The target is the bacterial ECF RNA polymerase sigma factor SigW.

Target sequence: MKNISMKSTQLIEDSYTNYHHSVYLYIYYRIAHKEEAEDLAQDVYVRLMDYDRMLCAETIKYFIFTIARNLVTDYLRRYYKRQEVTSYLYEHTVAYTNETELRVVANDLEACEKYRLSLLPPRRRTIYAMSRFEDKSISDISAELNLSHRTVENHLRIGRHEVREFIKQCI

Starting minibinder sequence: NEDLRAEAEDLRRSGESPEEIGMGIFDIFDQYANIDDSEDMDLLFEIIAALDEGDLDEAFRALVRVQ

The predicted pose of the binder on its target:
Amino acid sequence: MKNISMKSTQLIEDSYTNYHHSVYLYIYYRIAHKEEAEDLAQDVYVRLMDYDRMLCAETIKYFIFTIARNLVTDYLRRYYKRQEVTSYLYEHTVAYTNETELRVVANDLEACEKYRLSLLPPRRRTIYAMSRFEDKSISDISAELNLSHRTVENHLRIGRHEVREFIKQCI
Amino acid sequence: NEDLRAEAEDLRRSGESPEEIGMGIFDIFDQYANIDDSEDMDLLFEIIAALDEGDLDEAFRALVRVQ
């Protein structure tokens, strides 16, 4: 039984040389944390070894960036879940499965709102929070972020819709 | 895509650092693109390559090709 072929090992090593910096940039521009982005970029290549029989030179870059996207998504989801779960667990001192924790958060309308916010793209989340929690007008947000009124309005429209639809499912 | 073009123009005019512009470009890309689609995945590679070279104009040209 072979663990990893010499061809697959060489492909992975070549892909590291060719794509590591680009993978790091993609992750960093998504999460904005240098050390965490470096760690996730390394994790991409660890995960890539699990697919060794599926690798070829023409498609390996698509595997790499698909893994990177999934790690970023998981990182952002865990980051927001950790903040909410830590606060809840501190008050209740209980161990939860992820499904149980999400269900408890979904039954509290404020927690539902915050959870759904964590799934929004970062800029849309920021704009939503400025309007919703800081009571800033479209003009204030537009000026502070140097964005047009149209751009701010579009982010608020989409963000409010997505949060509202999720909250309706919570009640 | 008119909404994408408007957001890209606002970002280009924002006066933010190249690093912050790069973050904004990927925010816009993530809103409108589907990386499971091969055409959008190819545009992602063009954007990454342009940013790696510091060519913001090329990055924006690739971004606005997302439909």
């Amino acid at each position: 039984m072979k663990n990893i072929s010499m061809k697959s090992t060489q492909l992975i090593e070549d892909s590291y040389t060719n794509y590591h910096h680009s993978v790091y940039l993609y992750i960093y521009y998504r999460i904005a944390h240098k050390e965490e982005a470096e760690d996730l970029a390394q994790d991409v290549y660890v995960r890539l070894m699990d697919y060794d029989r599926m690798l070829c030179a023409e498609t390996i870059k698509y595997f790499i960036f698909t893994i990177a996207r999934n790690l970023v998504t998981d990182y952002l989801r865990r980051y927001y879940k950790r903040q909410e779960v830590t606060s809840y667990l501190y008050e209740h001192t209980v161990a939860y499965t992820n499904e149980t924790e999400l269900r408890v958060v979904a039954n509290d309308l404020e927690a539902c709102e915050k959870y759904r916010l964590s799934l929004l793209p970062p800029r849309r989340r920021t704009i939503y929070a400025m309007s919703r929690f800081e009571d800033k007008s479209i003009s204030d947000i537009s000026a502070e972020l140097n964005l047009s009124h149209r751009t701010v309005e579009n982010h608020l429209r989409i963000g409010r819709h997505e949060v509202r639809e999720f909250i309706k499912q919570c009640i | 895509n008119e909404d994408l073009r408007a957001e890209a123009e606002d970002l280009r005019r924002s006066g933010e650092s190249p690093e912050e512009i790069g973050m904004g470009i990927f925010d816009i890309f993530d809103q409108y693109a589907n990386i499971d689609d091969s055409e959008d995945m190819d545009l992602l590679f063009e954007i990454i390559a342009a940013l790696d070279e510091g060519d913001l104009d090329e990055a924006f040209r690739a971004l606005v090709r997302v439909q």

Every structure and binding effect described here comes from computation, not from measurement.

## Round 1: S14->G

S14, in the binder's first helix, only grazes the target's N146. Where does the S14->G variant land relative to the starting design?

Prediction: On par. Glycine makes no steady contact with SigW, which suggests the serine contributes little. The starting design stays.

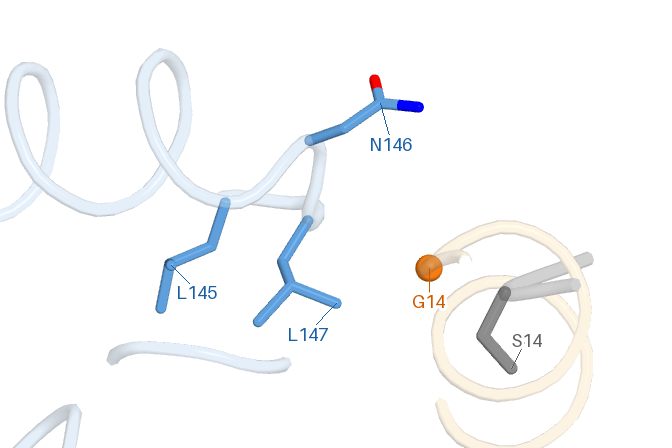
S14->G near target residues L145, N146 and L147, with the old side chain in gray, the new one in orange and the target's residues in blue. The close-ups each come from a single predicted structure, whose polar contacts are dashed; some don't hold up in repeat predictions, and the text doesn't count them.

## Round 2: L11->K/D36->L

L11 in the binder's helix 1 brushes the target's R123, while the loop residue D36 forms a salt bridge with the target's R69. After L11->K/D36->L, does the binder hold SigW more or less tightly?

Prediction: Much more tightly, and both mutations carry forward. K11 has no steady partner, and L36 lightly touches the target's Y62, T66 and I171. The larger change is a shift in pose. Helix 1 loses contacts with the target's L147, R150 and T151, while in helix 2, F26 packs against target R30, D27 forms a salt bridge with it, and D30 hydrogen bonds to target Y26. This reseating may explain the gain, though neither mutation can be credited alone.

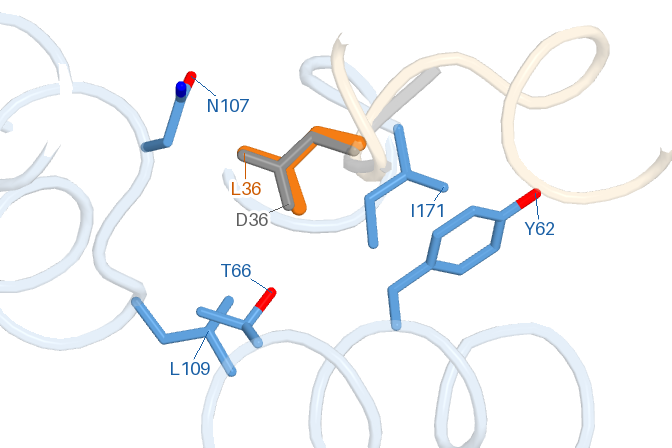
D36->L with target residues including Y62, T66 and I171, the old binder laid onto the new pose.

## Round 3: F26->M/D30->V

The binder's F26 rests against the target's Y26, Y29 and R30. A turn along helix 2, D30 makes a hydrogen bond to target Y26 and a salt bridge to target R30. Is F26->M/D30->V a gain, a loss or a wash?

Prediction: A large loss. M26 keeps the same partners, but V30 only packs against target R30, and the binder sits differently. Losing the aspartate's polar bonds may be costly in this sequence.

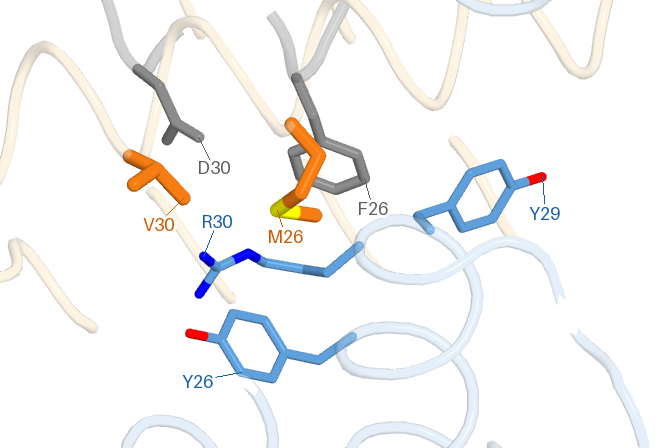
F26->M/D30->V with target Y26, Y29 and R30, the old binder laid onto the new pose.

## Round 4: M23->V/F26->Y

On helix 2, M23 lies against the target's Y29 and A32, and F26 against its Y26, Y29 and R30. If M23->V/F26->Y were built, would it beat the best design so far?

Prediction: Probably not; it would fall far short. The variant cannot be placed reliably on SigW. Valine's shorter reach or tyrosine's added hydroxyl could be responsible.

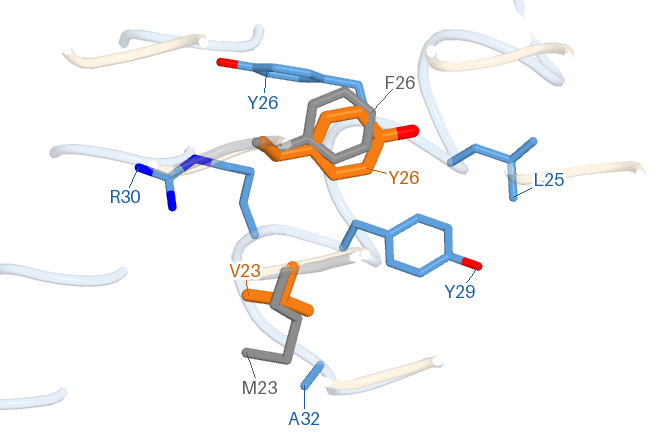
M23->V/F26->Y laid onto the earlier pose, with target L25, Y26, Y29, R30 and A32.

## Round 5: I35->L/L36->D/S38->P

In the binder's loop, I35 packs against target F65, T66 and R69, and L36 skims target Y62, T66 and I171. S38, in helix 3, just reaches that same Y62. Is I35->L/L36->D/S38->P an improvement?

Prediction: No, a big step backward. The pose shifts, and binder D3 gains a hydrogen bond to the backbone of target S148. L35 keeps target F65 and R69 but loses T66. D36 forms a salt bridge with target R116 but also sits near target E162, so charge repulsion may be part of the cost.

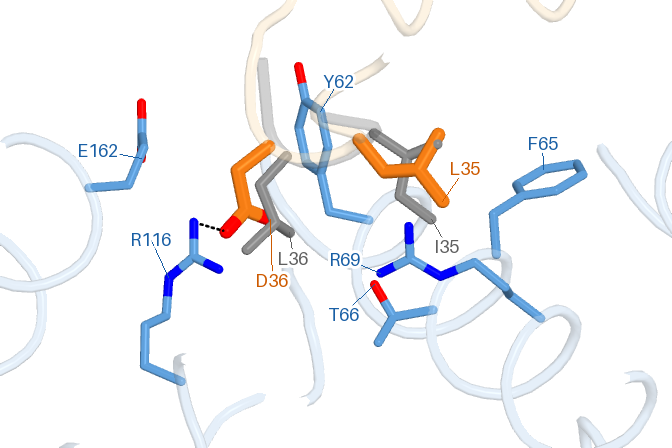
I35->L/L36->D with target Y62, F65, T66, R69, R116 and E162, the old binder laid onto the new pose.

## Round 6: M41->Q/F45->Q

On the binder's helix 3, M41 contacts target K61, Y62 and F65, and F45 contacts target Y19 and F65. What is the net effect of M41->Q/F45->Q on binding?

Prediction: A large net loss, with no trustworthy bound structure. Polar amides are probably poor substitutes for greasy side chains on such an aromatic patch.

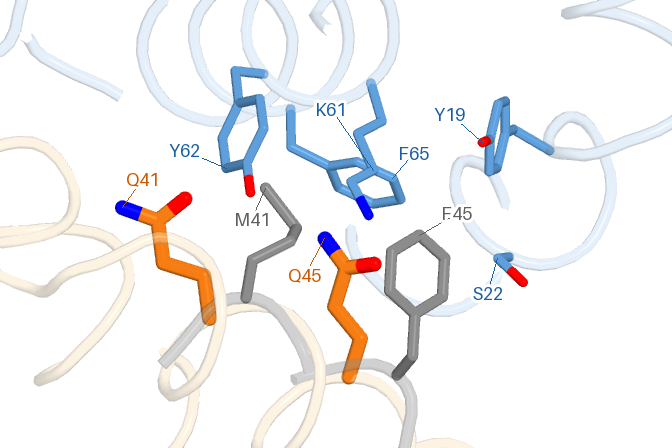
M41->Q/F45->Q laid onto the earlier pose, with target Y19, S22, K61, Y62 and F65.

## Round 7: L51->F

L51, farther along helix 3, leans on the target's Y29. Where does L51->F land relative to the best design so far?

Prediction: Far below it. This single mutation leaves the binder's placement uncertain. Phenylalanine is hydrophobic too, so the likely trouble is the size and shape of its rigid ring.

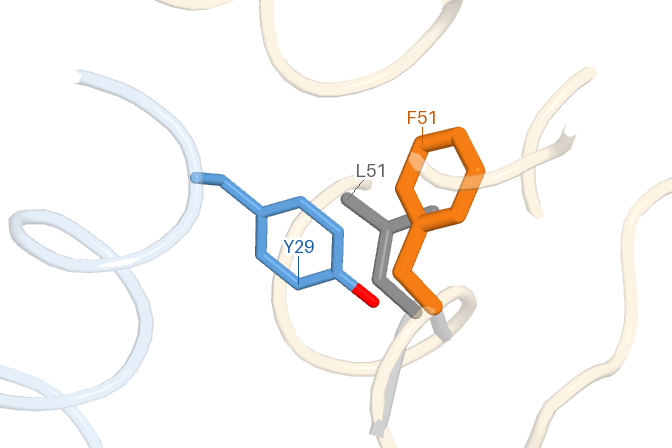
L51->F laid onto the earlier pose, beside target Y29.

## Round 8: D30->V

The binder's D30 packs against and hydrogen bonds to target Y26, and pairs its charge with target R30. After D30->V alone, is binding tighter or weaker?

Prediction: Much weaker, it seems, and no convincing pose emerges. Valine can make neither polar bond, and this particular sequence appears to depend on them. That could also account for round 3.

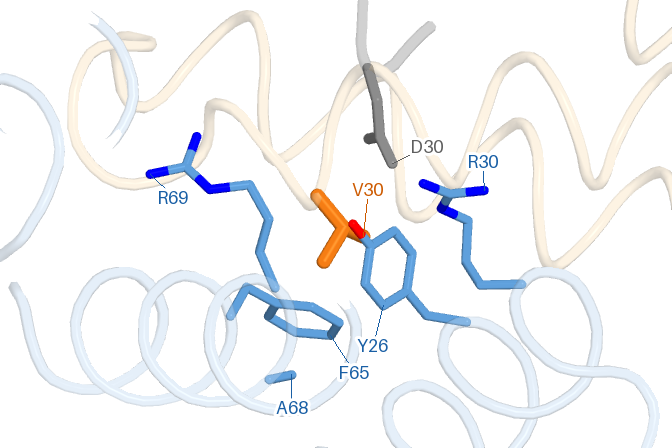
D30->V laid onto the earlier pose, with target residues including Y26, R30 and R69.

## Round 9: E19->N/M23->L/L36->A

In helix 2, E19 grazes target Y29, and M23 packs against target Y29 and A32. The loop's L36 lightly meets target Y62, T66 and I171. A quick check on E19->N/M23->L/L36->A: gain, loss or wash?

Prediction: A heavy loss. The complex is too uncertain to read contacts from. As in round 4, the binder's flexible M23 may be missed, but the other mutations could matter as much.

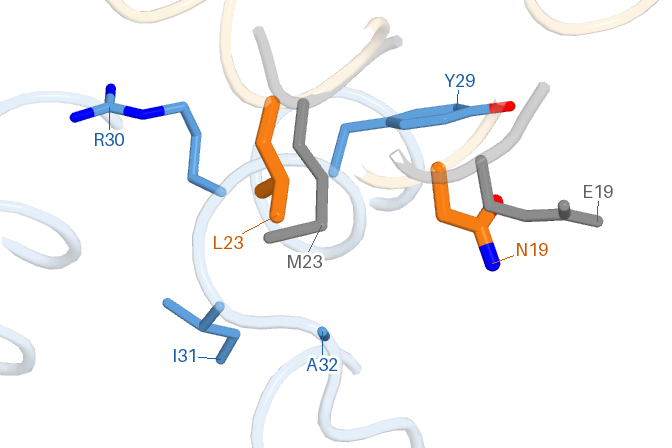
E19->N/M23->L with target Y29, R30, I31 and A32.

## Round 10: I35->Y/D42->H/F45->Y

The loop's I35 sits against target F65, T66 and R69. In helix 3, D42 hardly reaches target K61, and F45 meets target Y19 and F65. Would I35->Y/D42->H/F45->Y, once built, outdo the best design so far?

Prediction: Probably not; it would trail by a long way. In a shifted pose, Y35 hydrogen bonds to target Y26 but gives up T66, Y45 trades target Y19 for K61, and H42 has no steady partner. Binder M41 also loses target K61. The bulkier tyrosines may disturb the packing more than a new hydrogen bond can repay.

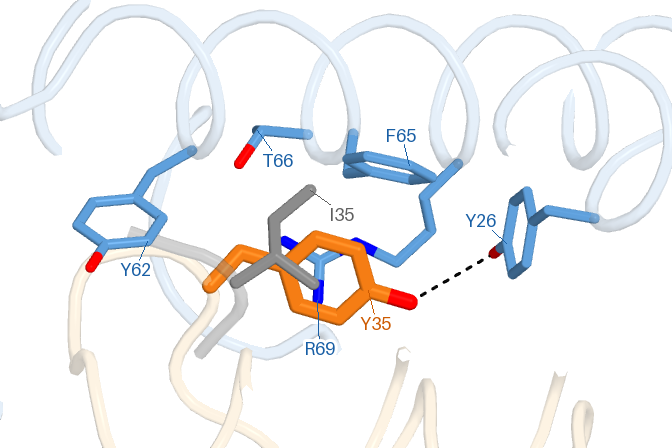
I35->Y with target Y26, Y62, F65, T66 and R69, the old binder laid onto the new pose.

## Round 11: D30->E/M41->R/D52->E

Binder D30 bonds to target Y26 and R30, and M41 covers target K61, Y62 and F65. D52, in helix 3, hydrogen bonds to target H21 and touches L25. Does D30->E/M41->R/D52->E improve on the best design so far?

Prediction: No, it is a major setback, with no dependable pose. Arginine puts a charge on an aromatic patch beside a target lysine, and the longer glutamates may misalign their bonds. Either could explain it.

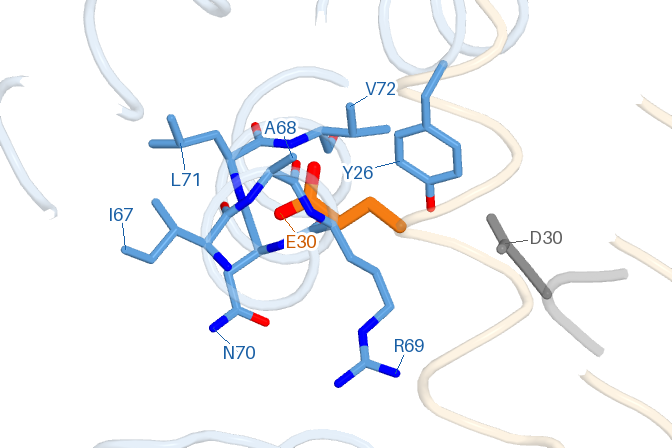
D30->E laid onto the earlier pose, with target residues including Y26, A68 and R69.

## Round 12: I48->W

I48, in the binder's helix 3, nestles among target S22, L25 and F65. What does I48->W do to binding overall?

Prediction: A steep net loss. The binder finds no clear seat on SigW, probably because tryptophan is too large for the space isoleucine fills.

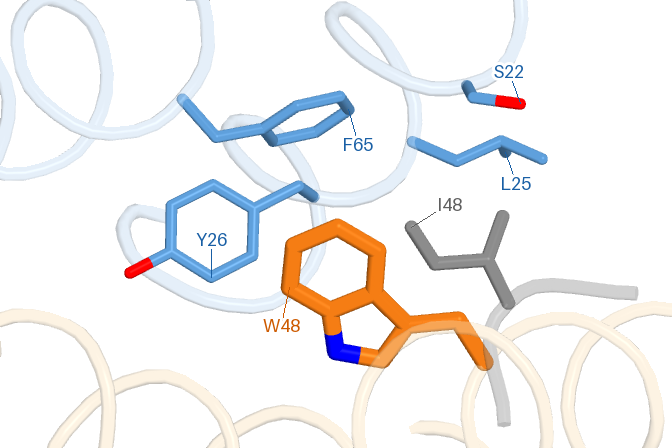
I48->W laid onto the earlier pose, with target S22, L25, Y26 and F65.

## Round 13: M23->W/M41->Q

The binder's M23 touches target Y29 and A32, and its M41 touches target K61, Y62 and F65. Where does M23->W/M41->Q stand against the best design so far?

Prediction: Far below it, with the binding geometry unresolved. Extra bulk at 23 and polarity at 41 are both plausible causes, and this round cannot separate them.

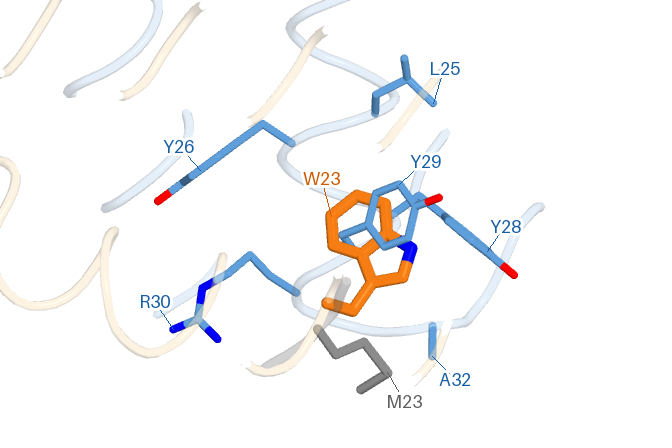
M23->W laid onto the earlier pose, with target residues including Y28, Y29 and A32.

## Round 14: M41->E/D42->W

Binder M41 lies across target K61, Y62 and F65, while its neighbor D42 only brushes that lysine. After M41->E/D42->W, does the binder grip more or less firmly?

Prediction: Far less firmly, and no pose is credible. Glutamate might in principle pair with target K61, yet every variant with a polar or charged residue at 41 fares badly. That suggests a need for hydrophobic packing, although M41 is never mutated alone.

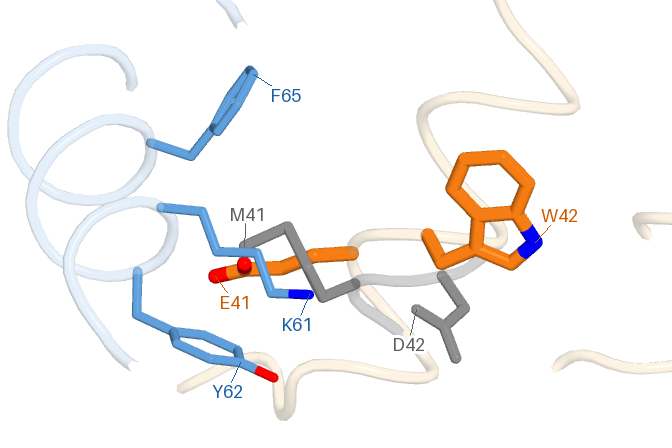
M41->E/D42->W laid onto the earlier pose, with target K61, Y62 and F65.

## Round 15: I35->M

The binder's loop presses I35 against target F65, T66 and R69. Is I35->M a gain, a loss or a wash?

Prediction: A loss. Methionine keeps target R69 and reaches Y26, but lets go of F65 and T66. Isoleucine's compact shape, branched close to the backbone, seems to fit this spot better.

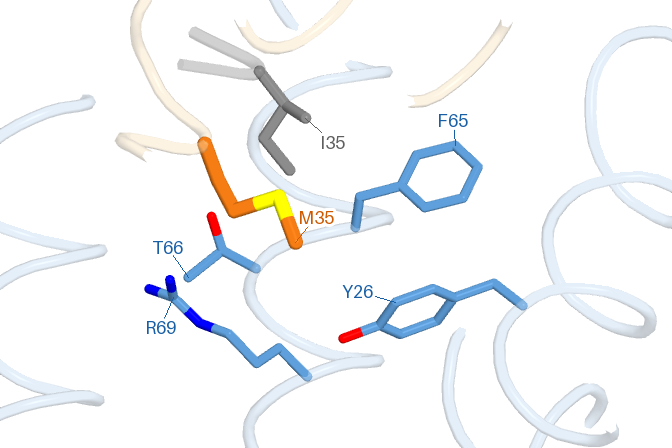
I35->M with target Y26, F65, T66 and R69.

## Round 16: K11->L/E20->Q/D30->V

Neither K11 in helix 1 nor E20 in helix 2 steadily contacts SigW, while D30 has its polar bonds to target Y26 and R30. Assuming K11->L/E20->Q/D30->V were built, would it beat the best design so far?

Prediction: Most likely, yes, and all three mutations carry forward. V30 packs against target Y26 and R30, binder Q31 picks up target Y96, and L11 and Q20 have no lasting contacts.

The same valine was very damaging alone in round 8, so its effect depends on position 11, position 20 or both. The contacts do not explain why. Perhaps restoring the original leucine changes how the binder's own helices pack.

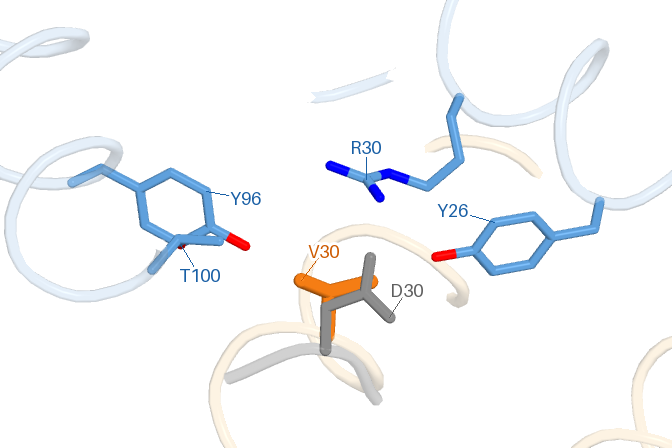
D30->V with target Y26, R30, Y96 and T100.

## Round 17: F26->M

In the updated binder, F26 still lies against target Y26, Y29 and R30. Is F26->M an improvement on the best design so far?

Prediction: Yes, an improvement, and it is kept. M26 has the same partners. Elsewhere, binder D52 gains packing with target H21, while Q31 loses target Y96 and I35 loses target T66. A flexible methionine may settle between the tyrosines more easily than a rigid ring. The binder now carries both mutations from round 3, with different residues at 11 and 20.

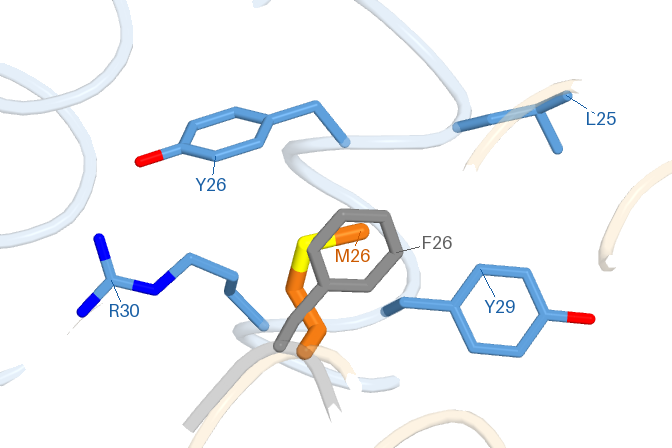
F26->M with target L25, Y26, Y29 and R30.

## Round 18: R5->E

R5, in the binder's helix 1, has no steady contact with the target. What is the net effect of reversing its charge with R5->E?

Prediction: Essentially none. The pose shifts, but E5 finds no partner either, so this charge probably matters little to the interface. R5 stays.

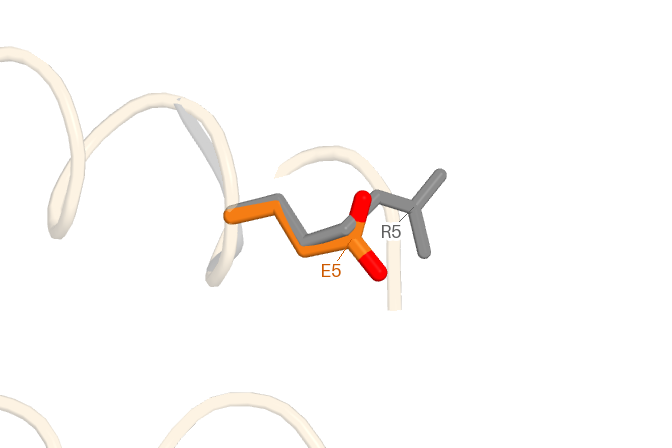
R5->E, the old binder laid onto the new pose, with no target residue close enough to draw.

## Round 19: V30->S/L36->G/L44->F

Binder V30 now packs against target R30, the loop's L36 against target Y62, and helix 3's L44 against target Y26 and F65. Where does V30->S/L36->G/L44->F land relative to the best design so far?

Prediction: Far below it. The pose shifts, S30 and G36 keep only glancing contact with their partners, and F44 meets the same rings as the leucine did. Thinner packing at 30 and 36 is a likely cost, though a floppier loop or crowding at 44 could contribute.

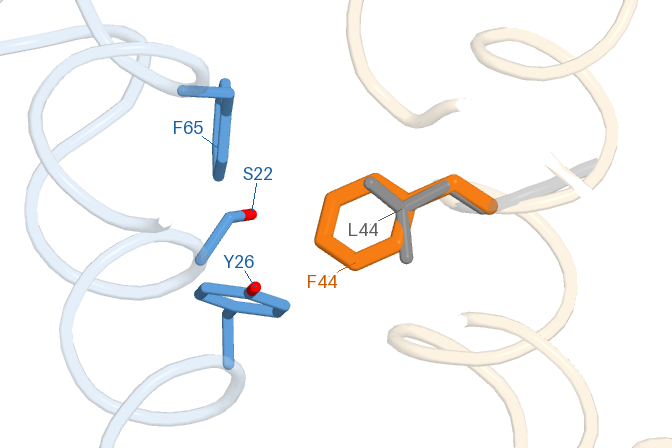
L44->F with target S22, Y26 and F65, the old binder laid onto the new pose.

## What SigW wants from a binder

The best design overall comes from round 17. It differs from the start by E20->Q/F26->M/D30->V/D36->L and is predicted to bind far better, through a confidently modelled interface.

Final sequence: NEDLRAEAEDLRRSGESPEQIGMGIMDIFVQYANILDSEDMDLLFEIIAALDEGDLDEAFRALVRVQ

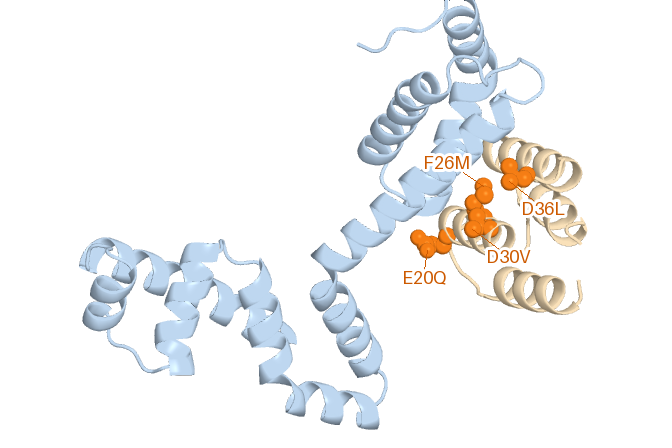
The whole final complex, with SigW in pale blue, the binder in pale orange and the side chains that differ from the start as orange spheres.

The predictions favor a mostly hydrophobic face, built from helices 2 and 3 and the loop between them, laid over SigW's aromatic residues. On helix 2, flexible M23 and M26 cover the target's Y26, Y29, R30 and A32, with V30 against target R30. In the loop, branched I35 meets target F65 and R69, and L36 meets target Y62. On helix 3, nonpolar M41, L44, F45 and I48 surround target F65, and L51 rests on target Y29. Hydrogen bonds from binder E19 to target Y28 and from binder D52 to target H21 complete the interface.

The clearest things to avoid, each a predicted loss on its own, are tryptophan at binder position 48, phenylalanine at 51 and methionine at 35. Combined mutations also argue, less directly, against polar or charged residues at 41 and 45, against replacing M23, and against shrinking V30 and L36. The mutations tried at 5 and 14 make little difference. Position 30 depends on context: the predictions favor aspartate when the binder has K11 and E20, and support valine alongside L11 and Q20.